# Mutating a minibinder against the 2′-5′ RNA ligase of Ruminiclostridium cellobioparum

Target sequence: MTYSISLGFDKITGEKIKQDIFNLCKKDIGSCILDYNIPPHITLSIFEYEPGIIDVLKKVVDSSGVFIKSGKVHFSSIGVFHPPVLYYAPIVTNKLIDINEKVFLLLKDINAKFNPYYVPNNWVPHVSLGYNMTNKDLLVAFEYINGVFSAFDGQYTRLILSKYDPYSEIYVVDLKSN

Starting binder sequence: NPEDELFDLDELLAVFRDRLTEDELEAFEAFLSRYRGSGEVTAAEVIEHFAKNSPDAAELFKLLASDN

In silico complex, binder last:
């Protein structure tokens, strides 16, 4: 079964990004993340694990919360993956790299099977705005987002364990402040 | 100062209980009992304990407790 662990944002950051996604969804291009009730987030890891062993995964999230504090991110650019995914890119700080590594170490210890895009040295932190776009859709989406984007600060305050197929949030931990 | 970071005793035990042998866990519990009054222990003290008693746990803890 496919799971993820992600950083979630405070209300102010989450609502700003959610508004941008909502306005993009109104253009009827690609898939709308909001149709699945997925809040804005930075994915730290996507992995396969044995279904029905949720308590082990909840312990990984709890353990991660012992060593990871809430913090700030600065969103300075717009990015694109191929196949087309449009995203906001944070400044890649040593703290973000460290958070990705800590989650990876705790998941590796339980023999999780990783999506290679989210392991240390391969990870590109991002907040997805749109996906399942044609190349034409991507140009329309980028024109809109580029027209409204100014660099902004956000705050991550939570760790979120989610499952897929279907998507649901399984477990959430609030991060302690420094 | 990362070495001065304080960790809750019960939280540390929850992280490491399943990662230590029975003898290592007994030693760790005895070590943590010295801090029962405050309920907290520094990263430096945990690293020193694990370096002597549980080297694989020392390496893991150092990576998890690093400050960036």
């Amino acid at each position: 079964m496919t799971y993820s662990i992600s950083l979630g944002f405070d209300k102010i950051t989450g609502e700003k990004i959610k508004q941008d996604i909502f306005n993009l969804c109104k253009k009827d291009i690609g898939s709308c993340i909001l149709d699945y009730n997925i809040p804005p987030h930075i994915t730290l890891s996507i992995f396969e694990y044995e279904p029905g062993i949720i308590d082990v995964l909840k312990k990984v999230v709890d353990s991660s919360g012992v060593f990871i504090k809430s913090g700030k991110v600065h969103f300075s650019s717009i990015g694109v993956f191929h196949p087309p995914v449009l995203y906001y890119a944070p400044i890649v700080t040593n703290k973000l790299i460290d958070i990705n590594e800590k989650v990876f170490l705790l998941l590796k210890d339980i023999n999780a099977k990783f999506n290679p895009y989210y392991v240390p040295n391969n990870w590109v932190p991002h907040v997805s705005l749109g996906y399942n776009m044609t190349n034409k859709d991507l140009l329309v989406a980028f024109e809109y987002i580029n027209g409204v984007f100014s660099a902004f600060d956000g705050q991550y305050t939570r760790l979120i364990l989610s499952k897929y197929d279907p998507y649901s949030e399984i477990y959430v931990v609030d991060l302690k402040s420094n | 100062n990362p070495e001065d970071e304080l960790f809750d005793l019960d939280e540390l035990l929850a992280v490491f209980r399943d990662r230590l042998t029975e003898d290592e866990l007994e030693a760790f519990e005895a070590f943590l009992s010295r801090y029962r009054g405050s309920g907290e222990v520094t990263a430096a003290e945990v690293i020193e304990h694990f370096a002597k008693n549980s080297p694989d746990a020392a390496e893991l803890f150092k990576l998890l407790a690093s400050d960036n």

All structures and changes in binding described here were computed, and none was measured.

## Step 1: Ala51Glu

Ala51, in the binder's third helix, had no lasting contact with the target. With glutamate in its place, computed binding went up, and the mutation was kept. Glu51 also stayed clear of the target, so the contacts do not explain the gain.

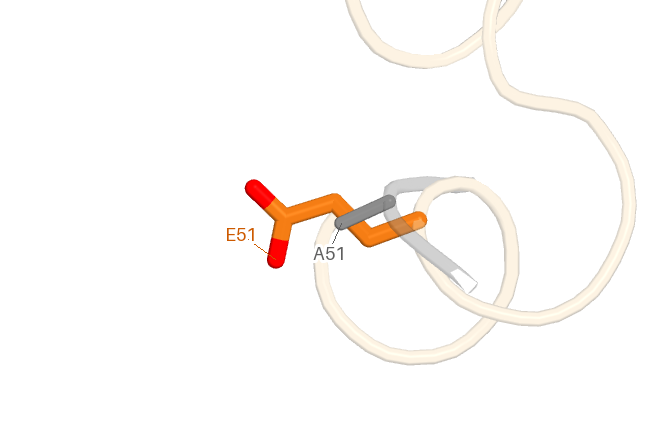
Ala51Glu, with no target residue near enough to draw; in the close-ups, old side chains are gray, new ones orange and target residues blue. Only one of the repeated predictions is pictured each time, with dashes for its possible hydrogen bonds; the text follows the consensus of the predictions, so the two can differ.

## Step 2: Glu11Leu

In the binder's first helix, Glu11 lay against the target's Val66 and formed a salt bridge with its Lys176. The leucine variant was expected to be a much weaker binder than the best design so far and was discarded. It could not be placed reliably on the target. Leucine might suit a neighbouring valine, but it cannot pair with lysine, which suggests that the charge mattered.

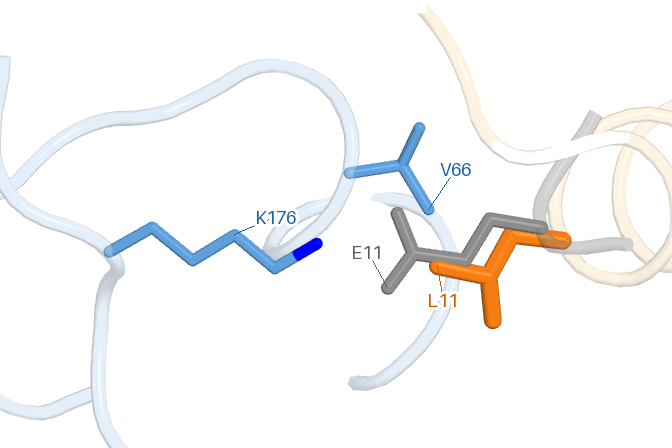
Glu11Leu, with the target's Val66 and Lys176.

## Step 3: Arg19Phe, Leu64Phe and Asn68Tyr

The binder's Arg19, in the first helix, formed a salt bridge with the target's Asp109. Leu64, in the fourth helix, nestled among the target's Phe67, Lys102 and Leu106, with a backbone hydrogen bond to that lysine. The binder's last residue, Asn68, only grazed the target's Asn94 and Asp98.

Making all three aromatic was predicted to destabilize the complex severely, and the variant was dropped. No dependable arrangement of the two chains emerged. A ring at binder position 64 may have fitted poorly where leucine had sat, but the three effects cannot be separated.

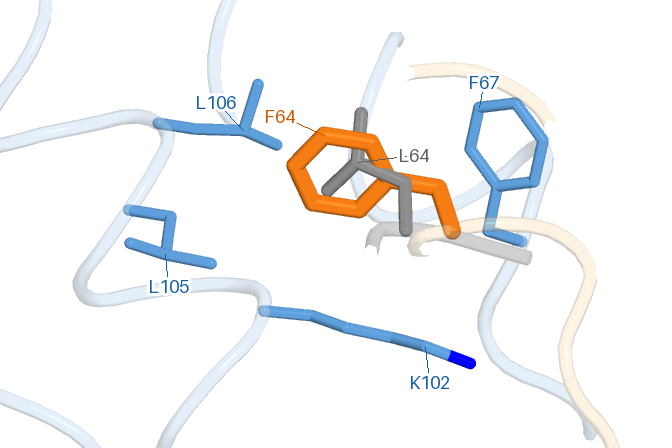
Leu64Phe, with the target's Phe67, Lys102, Leu105 and Leu106.

## Step 4: Phe7Tyr

Phe7, on the binder's first strand, rested against the target's Val66 and Phe67. Tyrosine there was predicted to bind more tightly, giving a new best design so far. Tyr7 touched the same residues, so the ring apparently continued to cover this hydrophobic patch. No new contact accounted for the benefit of the added hydroxyl.

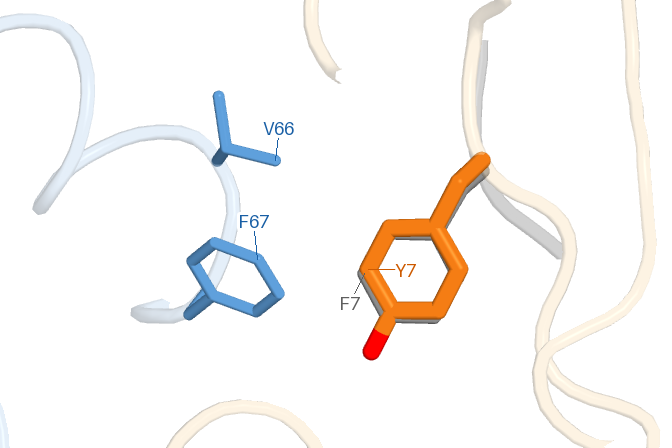
Phe7Tyr, with the target's Val66 and Phe67.

## Step 5: Arg19Ile and Leu64Ile

This step placed isoleucine at binder Arg19, the partner of the target's Asp109, and at binder Leu64, which met the target's Phe67, Lys102 and Leu106. Computed binding fell sharply, and the pair was set aside. The binding mode became uncertain. Isoleucine is as hydrophobic as leucine but branches closer to the backbone, which may have spoiled the fit at position 64, although this step alone could not assign the loss.

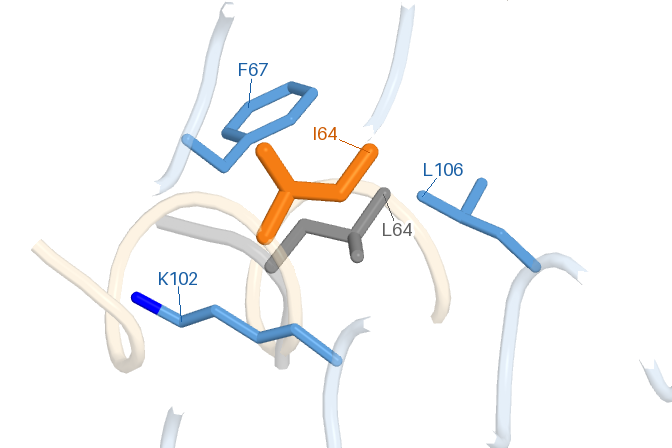
Leu64Ile, with the variant laid onto the earlier design's pose beside the target's Phe67, Lys102 and Leu106.

## Step 6: Phe61Val

From the binder's fourth helix, Phe61 leaned on the target's Phe67. The valine variant was predicted to bind more weakly and was not retained. Val61 had no persistent contact with the target, probably because it was too short to reach the ring.

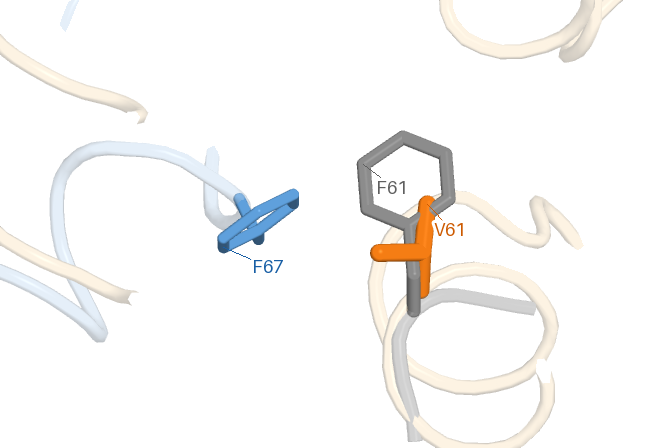
Phe61Val, with the target's Phe67.

## Step 7: Tyr7Gln, Arg19His and Asn68Gln

In the best design so far, the binder's Tyr7 covered the target's Val66 and Phe67, its Arg19 paired with the target's Asp109, and its Asn68 lay against the target's Lys95 and Asp98. Together, the three mutations were expected to make a far weaker binder, and none was kept. The modelled complex was too uncertain to show contacts. Removing the ring from the hydrophobic patch is a plausible cause, though it was not tested alone.

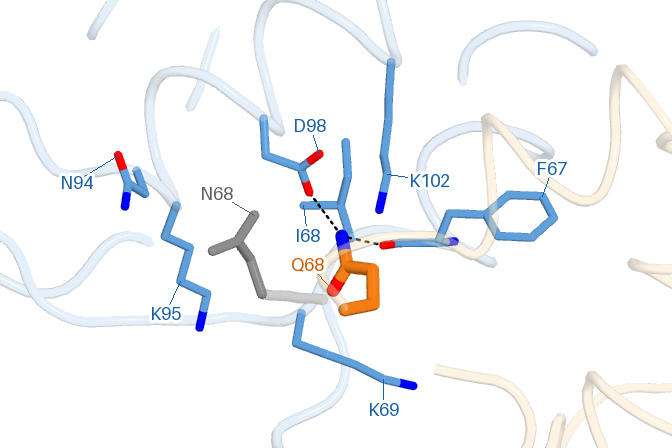
Asn68Gln, with nearby target residues including Asn94, Lys95 and Asp98.

## Step 8: Glu5Lys

Glu5, in a loop near the binder's N-terminus, formed a salt bridge with the target's Lys69. Reversing its charge sent computed binding down steeply, so the glutamate stayed. Lys5 made only glancing contact with the target's lysine. The likely reason is that an attractive pair had given way to like charges.

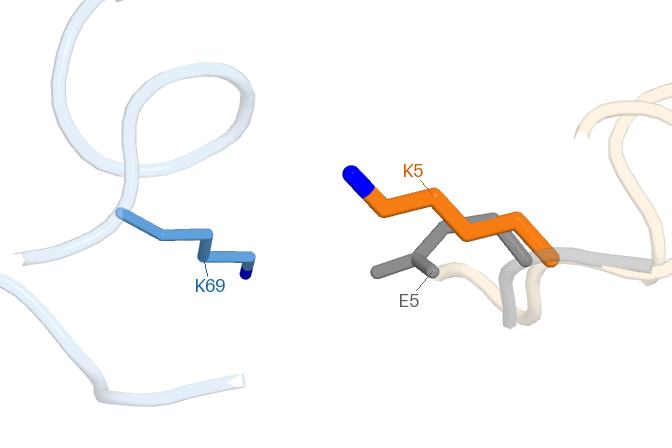
Glu5Lys, with the target's Lys69.

## Step 9: Leu64Val and Ala65Ile

Both mutations fell in the binder's fourth helix, where Leu64 sat among the target's Phe67, Lys102 and Leu106, and Ala65 just brushed that phenylalanine. The pair was predicted to destabilize the complex greatly and was rejected. No trustworthy placement was found. Valine may have been too short to replace leucine, and adjacent β-branched residues may also have unsettled the helix.

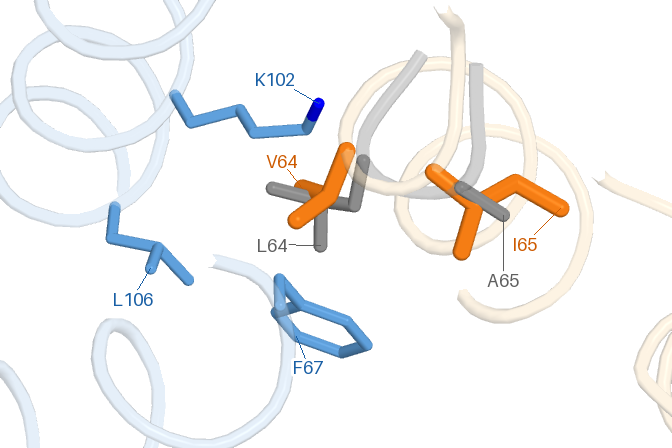
Leu64Val and Ala65Ile, with the target's Phe67, Lys102 and Leu106.

## Step 10: Leu63Arg and Asp67Asn

The binder's Leu63, in the fourth helix, touched the target's Leu105, while its Asp67, in the tail, lightly met the target's Asp98. The double mutation was predicted to stabilize the complex, and both changes were carried forward.

Arg63 kept the contact with the target's Leu105 and added a salt bridge to its Glu101, a combination suited to arginine's long aliphatic stem and charged tip. The binder's Asn67 skimmed the target's Asp98 and Lys102, and may have relieved repulsion between the aspartates. Either mutation, or both, could have supplied the gain.

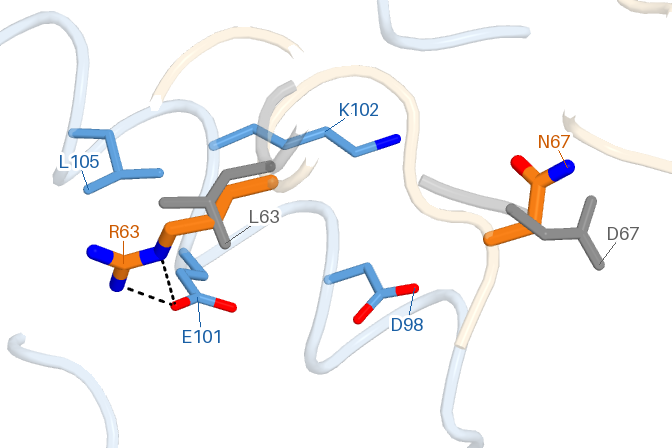
Leu63Arg and Asp67Asn, with the target's Asp98, Glu101, Lys102 and Leu105.

## Step 11: Arg19Ile, Arg36Lys and Ser66Ala

The binder's Arg19 still paired with the target's Asp109. Arg36, in the second helix, had no stable target contact, and Ser66, in the binder's tail, made a backbone hydrogen bond to the target's Lys102. With all three mutated, computed binding rose, and this became the best design so far.

Ile19 rested against the target's Asp109 without a salt bridge, Lys36 stayed out of the interface, and Ala66 preserved the backbone bond. These contacts do not explain the gain. They did suggest that the salt bridge was dispensable, making Leu64Ile the likelier source of the loss in step 5, albeit on a different background.

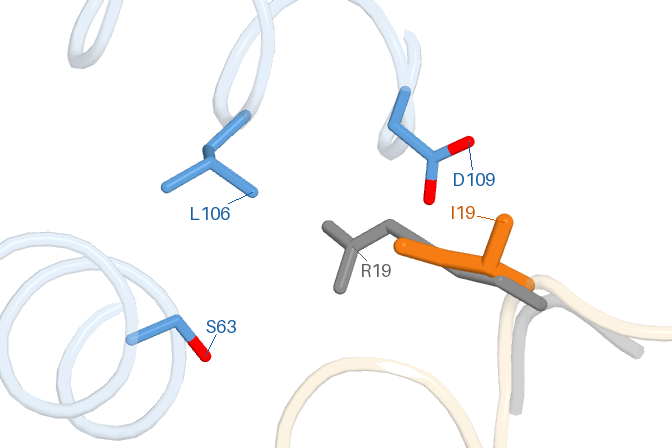
Arg19Ile, with the target's Ser63, Leu106 and Asp109.

## Step 12: Phe61Leu, Ala65Asp and Asn68Trp

The binder's Phe61 and Asn68 now both lay against the target's Phe67, and its Ala65 grazed that ring and the target's Lys102. Predicted to bind far more weakly, the triple variant was abandoned.

Leu61 still reached the target's Phe67 and Asp65 brushed it, but Trp68 lay instead against the target's Lys95 and Asp98. Elsewhere, the binder's Asn67 lost its packing and a hydrogen bond it had by then formed with the target's Asp98, and Ile19 parted from the target's Asp109. A rearranged tail may have disturbed the wider interface, though no single mutation could be blamed.

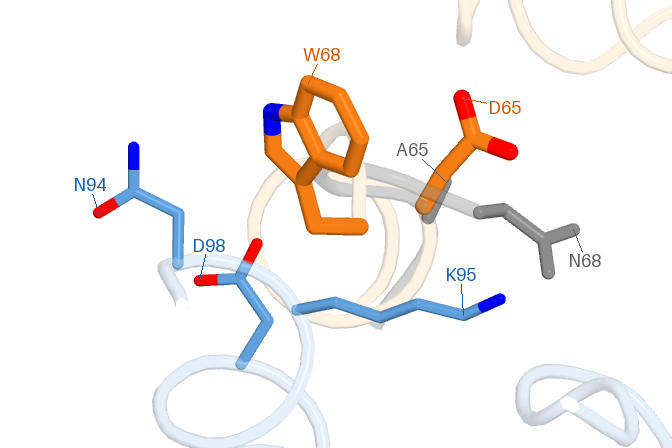
Asn68Trp and Ala65Asp, with the old binder laid onto the new pose beside the target's Asn94, Lys95 and Asp98.

## Step 13: Leu64Glu

Here the binder's Leu64, seated among the target's Phe67, Lys102 and Leu106, was mutated alone. Computed binding dropped heavily, and leucine was retained. The variant had no well-defined position on the target. Despite the nearby lysine, the site probably could not accommodate a carboxylate between hydrophobic side chains. Taken with the less direct evidence from phenylalanine, isoleucine and valine, this suggested that both leucine's shape and its nonpolar character mattered.

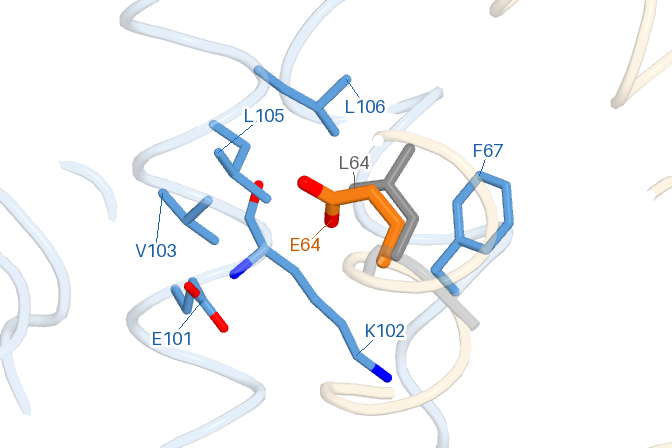
Leu64Glu, with the variant laid onto the earlier design's pose among target residues including Phe67, Lys102 and Leu106.

## Step 14: Glu5Gln, Phe16Tyr and Ala66Leu

The binder's Glu5 paired with the target's Lys69, its first-helix Phe16 lightly touched the target's Phe67, and its Ala66 held the backbone bond to the target's Lys102. A much weaker binder was expected from these mutations, which were not adopted.

Gln5 only skimmed the target's Lys69, and neither Tyr16 nor Leu66 held a target contact. The binder's Ala65 settled against the target's Phe67, but Asn68 left that ring and Asn67 lost its hydrogen bond to the target's Asp98. The missing salt bridge echoed step 8, although the altered tail may have contributed too.

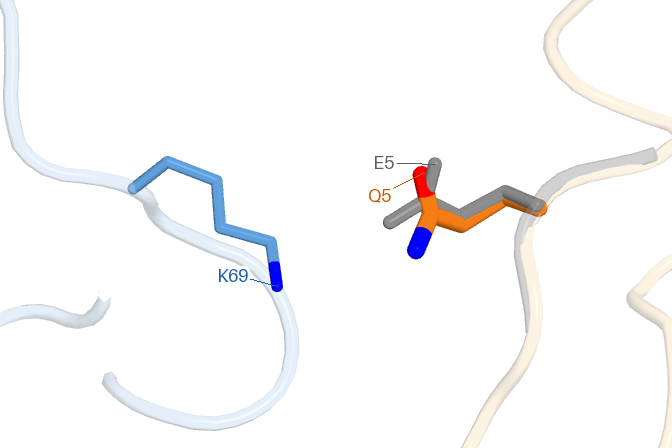
Glu5Gln, with the target's Lys69.

## Step 15: Val15Tyr

Val15, in the binder's first helix, fitted against the target's Ser63, Val66 and Phe67. Tyrosine was predicted to destabilize the complex markedly, so valine remained. The variant could not be positioned with any certainty, probably because the ring was too large for a space that valine already filled.

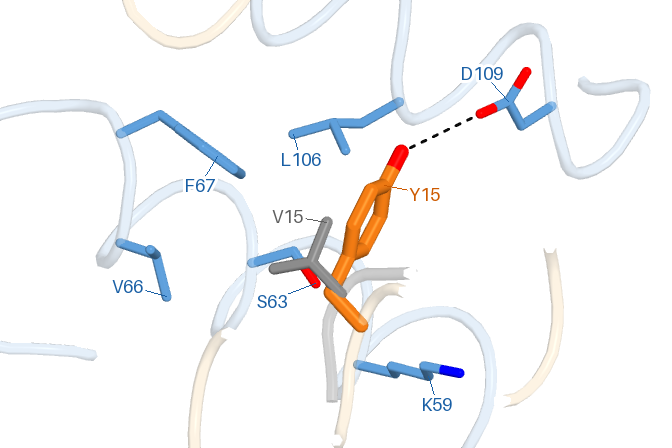
Val15Tyr, with surrounding target residues including Ser63, Val66 and Phe67.

## The resulting design and what the target favors

The best design overall came from step 11 and carried Phe7Tyr, Arg19Ile, Arg36Lys, Ala51Glu, Leu63Arg, Ser66Ala and Asp67Asn. It was predicted to bind far more tightly than the starting design, through a confidently modelled interface.

Final binder sequence: NPEDELYDLDELLAVFRDILTEDELEAFEAFLSRYKGSGEVTAAEVIEHFEKNSPDAAELFKRLAANN

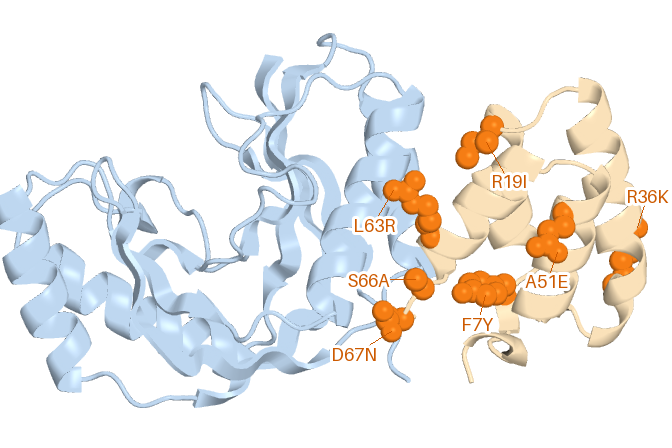
The final complex, with the target pale blue, the binder pale orange and side chains that differ from the start as orange spheres.

The predictions favor closely fitted coverage of the target's hydrophobic Val66, Phe67 and Leu106. On the binder, this means an aromatic ring at position 7, preferably tyrosine, a compact valine at 15, a side chain long enough to reach the target at 61, such as phenylalanine, and leucine at 64.

Around this patch, they favor complementary charges: binder Glu5 and Glu11 facing the target's Lys69 and Lys176. The final model also paired binder Asp18 with the target's Lys59, though that position was never varied. Binder Arg63 suited the target's Glu101 and Leu105, and binder Asn67 its Asp98, with the two supported only as a pair. A small residue at binder position 66 preserved the backbone bond to the target's Lys102, while position 19 did not need a positive charge.

The predictions argue against removing the acids at binder positions 5 and 11, putting a large ring at 15, shortening 61 to valine or replacing Leu64. Bulky residues in the binder's tail also warrant caution, although they were tried only alongside other mutations.